# Antibody replacements against a Streptomyces DUF2829 domain-containing protein

Target sequence: MQALAEQAKHREEGMLHPTVDSMDYSEALRALKSGCCITRASWLEPGKYVYWVPPSSKRTPDGEVRDFVGYAVFVRPHKGERGGAEPWLPSFDALNADDWEIVDFGT

Starting antibody Fv, numbered sequentially along its heavy (H:) and light (L:) chains: VH: EVQLVQSGAEVKKPGESLKISCKGSGYDFLYSWIGWVRQMPGKGLEWMGIIFPVASYIRYSPSFQGQVTISADKSITTAYLQWSSLKASDTAMYYCARGATYDGERSLHWGQGTLVTVSS VL: DIVMTQTPLSSPVTLGQPASISCRSSQSLVDPFGRTELYWLQQRPGQPPRLLIYEVSKRDSGVPDRFSGSGAGTDFTLKISRVEAEDVGVYYCMQWLQHRLTFGGGTKVEIK

Every structure, gain and loss described here was estimated by computation, not measured.

## F to Y at H:52 and L:33

Changing F to Y at positions H:52 and L:33 caused a large predicted loss. H:F52 had nestled against target A31, S34, C36 and I102, and L:F33 against target Y51 through P54. Added hydroxyls may have suited these largely nonpolar surfaces poorly, but the mutant could not be placed reliably.

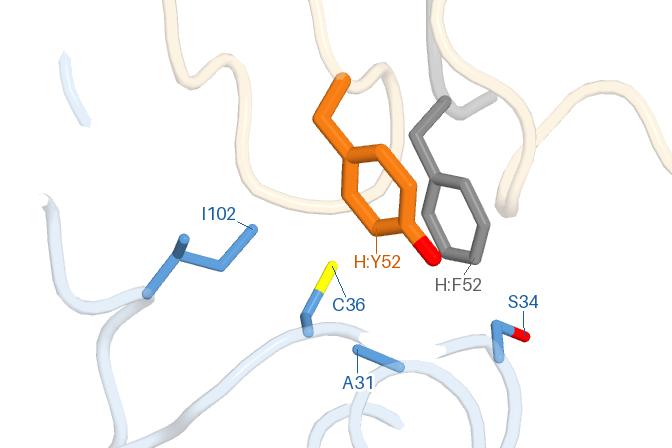
F to Y at position H:52 (old side chain gray, new orange), with target A31, S34, C36 and I102 in blue. Throughout, dashed lines are the polar contacts of just the one model drawn; the description keeps to bonds found in a majority of the models.

## W to H at H:33, Y to L at H:102

A predicted loss followed W to H at position H:33 and Y to L at position H:102. The smaller histidine gave up tryptophan's contact with target C36, while leucine touched target K33 and S34 instead of S34 and G35. H:Y31 and H:F52 also lost their contacts with S34, suggesting a wider loosening.

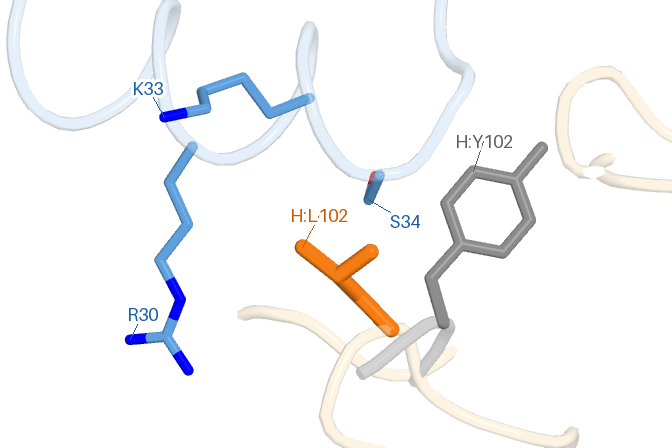
Y to L at position H:102 near target K33 and S34, with the old binder overlaid on the new pose.

## Y to N at H:57, Q to R at L:98

This mutant paired Y to N at position H:57 with Q to R at position L:98, for a predicted loss. Tyrosine had spanned target P18 and I102, whereas asparagine reached only I102, probably too short and polar to cover both. L:Q98 had grazed target D104 and F105; arginine found no lasting partner.

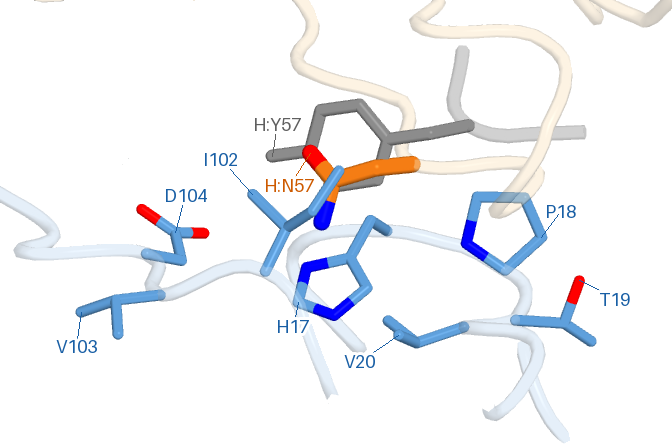
Y to N at position H:57, beside target P18 and I102.

## Y to F at H:31, F to L at L:33, R to W at L:100

Y to F at position H:31, F to L at position L:33 and R to W at position L:100 together produced a predicted loss. H:F31 still lay against target E27 and R30 but lacked tyrosine's hydrogen bond to S34. L:L33 retained only target P54. L:W100 traded a salt bridge with target D104 for contact with T107. Any of these could have contributed.

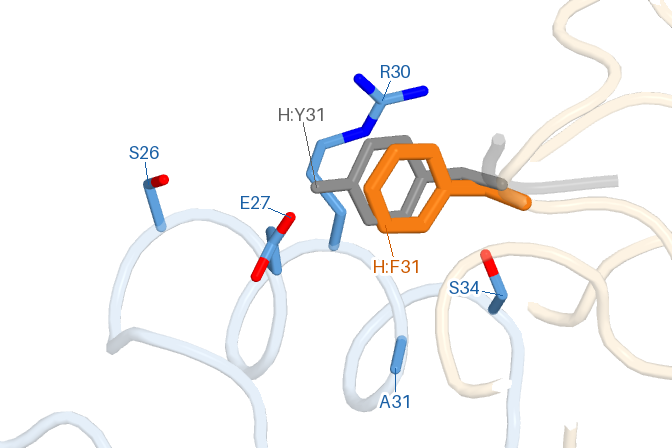
Y to F at position H:31, with target E27, R30 and S34.

## Y to P at H:57, I to L at H:58

With Y to P at position H:57 and I to L at position H:58, the predicted loss was large, and no dependable pose emerged. H:I58 had only brushed target P18. Proline removed the aromatic ring covering target P18 and I102, and its constrained backbone may have distorted the loop.

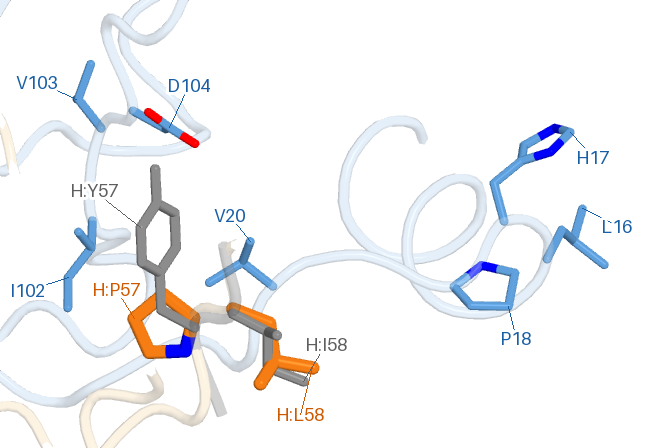
Y to P at position H:57 and I to L at position H:58, near target P18 and I102.

## T to I at H:101, H to M at L:99

Combining T to I at position H:101 with H to M at position L:99 gave a predicted loss. Threonine had rested on target S34, which the bulkier, nonpolar isoleucine only skimmed. Methionine dropped histidine's faint contacts with target G35 and C36. H:Y31 and H:F52 again lost hold of target S34, hinting that this patch was easily disturbed.

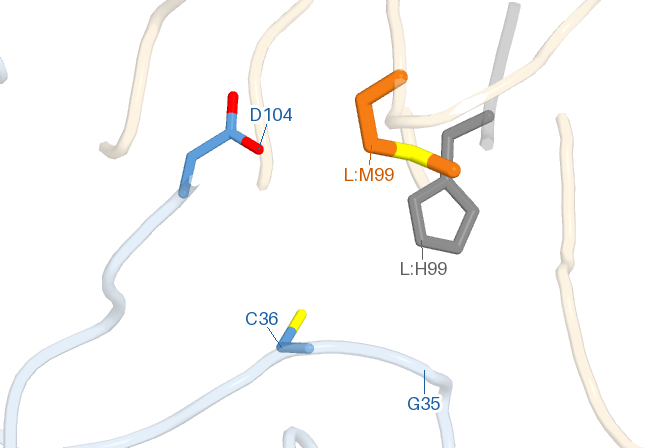
H to M at position L:99, with target G35, C36 and D104.

## Y to W at H:31, I to M at H:58, R to N at L:100

The next mutant carried Y to W at position H:31, I to M at position H:58 and R to N at position L:100, and showed a large predicted loss. Tryptophan may have crowded target E27 and R30, and asparagine lacked the charge to pair with target D104. The pose was too uncertain to confirm either idea.

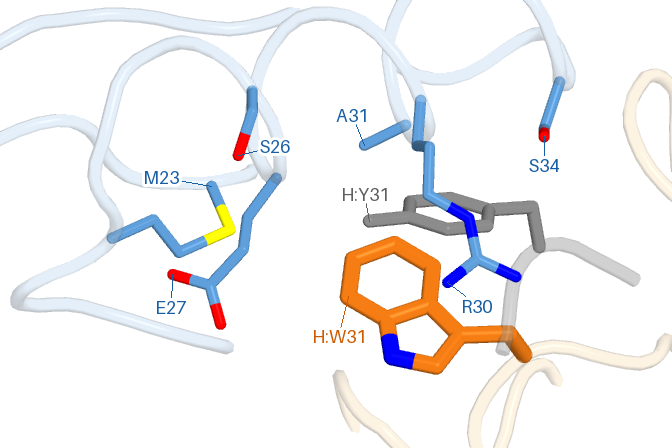
Y to W at position H:31, near target E27, R30 and S34.

## D to N at H:103, P to F at L:32, F to L at L:33

D to N at position H:103, P to F at position L:32 and F to L at position L:33 brought a predicted gain, making this mutant the current lead.

Aspartate had simply leaned on target K33. H:N103 formed a backbone-to-backbone hydrogen bond with it, hydrogen-bonded to target W52 and touched P55. A neutral amide, able to donate as well as accept hydrogen bonds, plausibly suited this spot.

L:L33 kept target V53 and P54 while releasing Y51 and W52, and L:F32 took over Y51, which proline had not reached. L:Q98 also settled against target F105, although H:Y31 lost its bond to target S34. No single replacement could be credited.

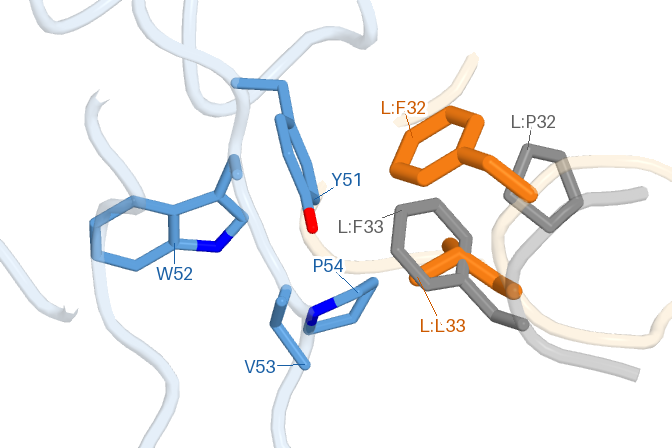
P to F at position L:32 and F to L at position L:33, along target Y51 through P54.

## Y to F at H:31, F to L at H:52, Q to N at L:98

Against the current lead, Y to F at position H:31, F to L at position H:52 and Q to N at position L:98 amounted to a predicted loss. H:F31 held target R30 but not E27 or A31. H:L52 touched target A31 and S34 but abandoned C36 and I102. L:N98 lost glutamine's packing and hydrogen bond with target F105. The smaller side chains apparently covered too little surface.

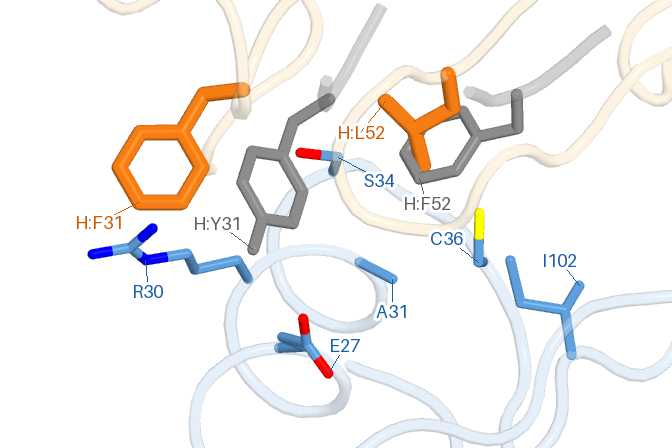
Y to F at position H:31 and F to L at position H:52, with target R30, A31, C36 and I102.

## L to F at L:33, H to Q at L:99, R to N at L:100

Reverting L to F at position L:33, alongside H to Q at position L:99 and R to N at position L:100, led to a predicted loss. Phenylalanine recovered target Y51 and W52, and L:99 stayed peripheral. However, L:N100 only grazed target T107 where arginine had rested on G106, and L:Q98 no longer lay against target F105. Those changes may have outweighed the recovered packing.

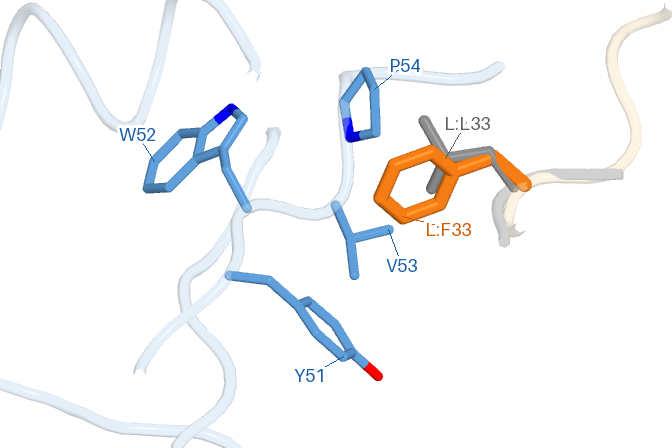
L to F at position L:33, beside target Y51 through P54.

## Y to F at H:31, A to D at H:100

Y to F at position H:31 and A to D at position H:100 yielded a predicted gain, and both were carried forward. H:F31 kept target E27 and R30 while losing A31, and neither residue at H:100 steadily touched the target. The contacts did not explain the gain.

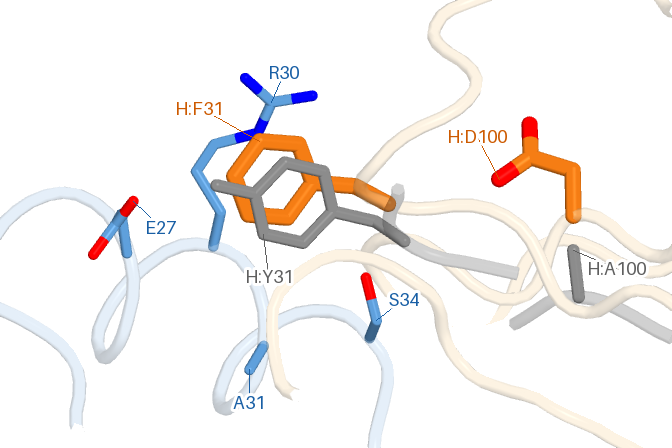
Y to F at position H:31 and A to D at position H:100, with target E27, R30 and S34.

## R to K at H:59, E to R at H:105

For R to K at position H:59 with E to R at position H:105, the result was a predicted gain, and both joined the current lead. Lysine preserved arginine's salt bridge to target D104, while H:105 had no stable contact before or after. Greater positive charge might have suited this acidic target, but the contacts offered no explanation.

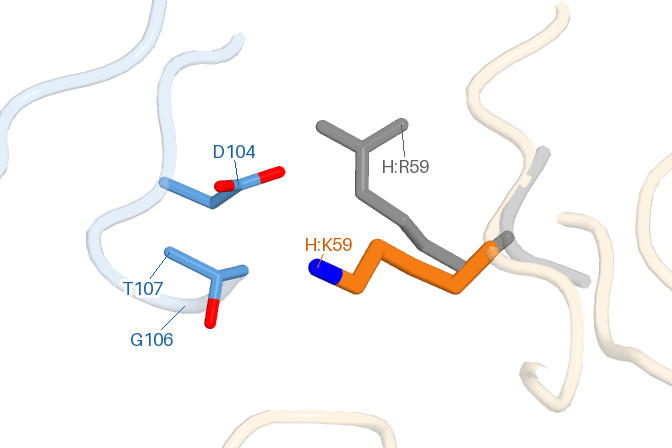
R to K at position H:59, near target D104, G106 and T107.

## F to I at H:31, S to M at H:56

Changing F to I at position H:31 and S to M at position H:56 resulted in a predicted loss. Isoleucine kept target R30 but missed E27. Methionine merely touched target D21 where serine had hydrogen-bonded, and the salt bridge from H:K74 to D21 disappeared. Depriving that carboxylate of two polar partners was probably costly.

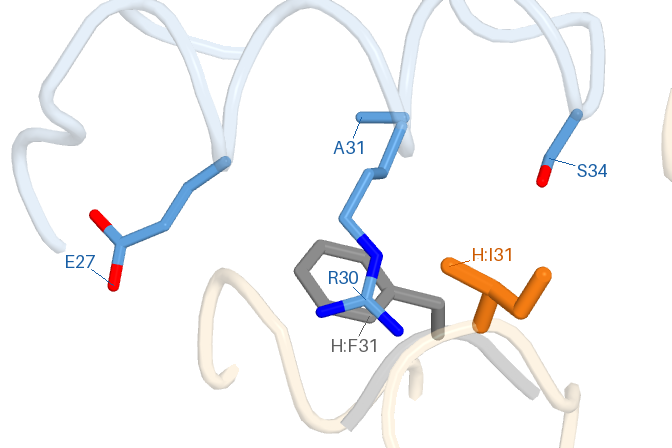
F to I at position H:31, beside target E27 and R30.

## F to H at H:52, Y to V at H:57, G to V at H:104

A mutant with F to H at position H:52, Y to V at position H:57 and G to V at position H:104 suffered a large predicted loss. Histidine hydrogen-bonded to target S34 but left A31. In the current lead, H:Y57 covered target P18, V20, I102 and D104 and hydrogen-bonded to D104; valine hardly reached this surface. H:104 remained marginal. H:A55 also lost its backbone bond to target D21, suggesting that its loop had loosened.

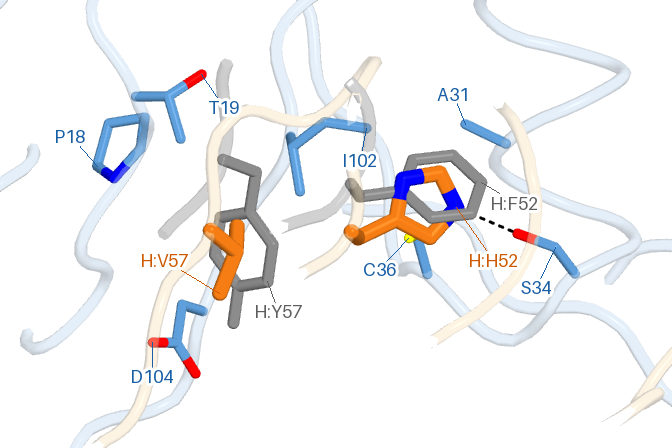
F to H at position H:52 and Y to V at position H:57, with target P18, S34, C36 and I102.

## W to Y at H:33, Y to L at H:57, N to L at H:103

W to Y at position H:33, Y to L at position H:57 and N to L at position H:103 added up to a large predicted loss. H:Y33 scarcely met target C36, and H:L57 held only target I102. H:L103 kept the backbone bond to target K33, but its nonpolar side chain could not hydrogen-bond to W52. The pose shifted, perhaps because several anchors weakened together.

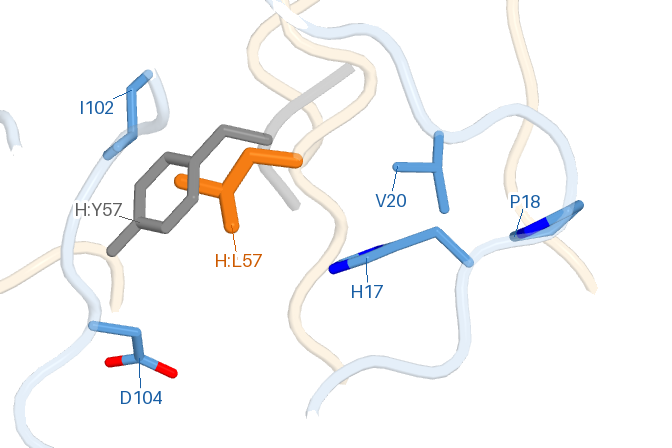
Y to L at position H:57, near target P18, V20, I102 and D104.

## The final design and what the predictions favored

The best design was the mutant that introduced H:K59 and H:R105, having inherited H:F31, H:D100, H:N103, L:F32 and L:L33. It showed a large predicted gain over the start, with a confidently modelled interface.

Final sequence: VH: EVQLVQSGAEVKKPGESLKISCKGSGYDFLFSWIGWVRQMPGKGLEWMGIIFPVASYIKYSPSFQGQVTISADKSITTAYLQWSSLKASDTAMYYCARGDTYNGRRSLHWGQGTLVTVSS VL: DIVMTQTPLSSPVTLGQPASISCRSSQSLVDFLGRTELYWLQQRPGQPPRLLIYEVSKRDSGVPDRFSGSGAGTDFTLKISRVEAEDVGVYYCMQWLQHRLTFGGGTKVEIK

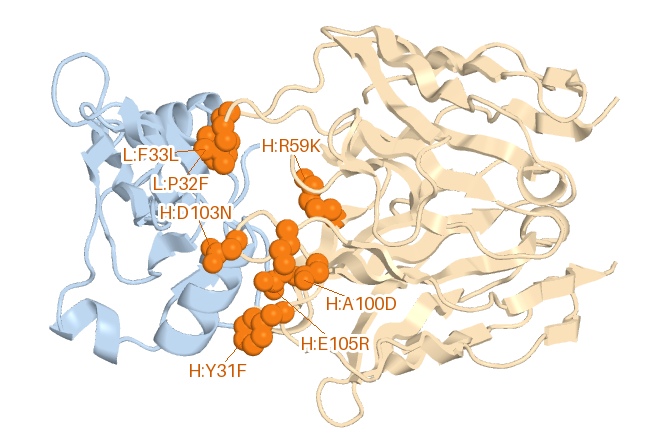
The final complex, with the target pale blue, the binder pale orange and changed side chains as orange spheres.

The predictions favored an aromatic heavy-chain core: H:W33 on target C36, H:F52 on target A31, S34 and C36, H:Y57 across target P18, V20 and I102, and phenylalanine or tyrosine at H:31 against target E27 and R30.

Around it, they favored matched polar partners: H:D28 for target R30, H:S56 and H:K74 for target D21, a positive residue at H:59 for target D104, and H:T101 for target S34. An amide at H:103 by target K33 and W52 did well together with nonpolar L:F32 and L:L33 over target Y51, V53 and P54.

The predictions argued against shrinking the core aromatics, adding polarity at H:52, or putting nonpolar side chains at H:56, H:101 or H:103. Because replacements always came in groups, each of these preferences remains an inference.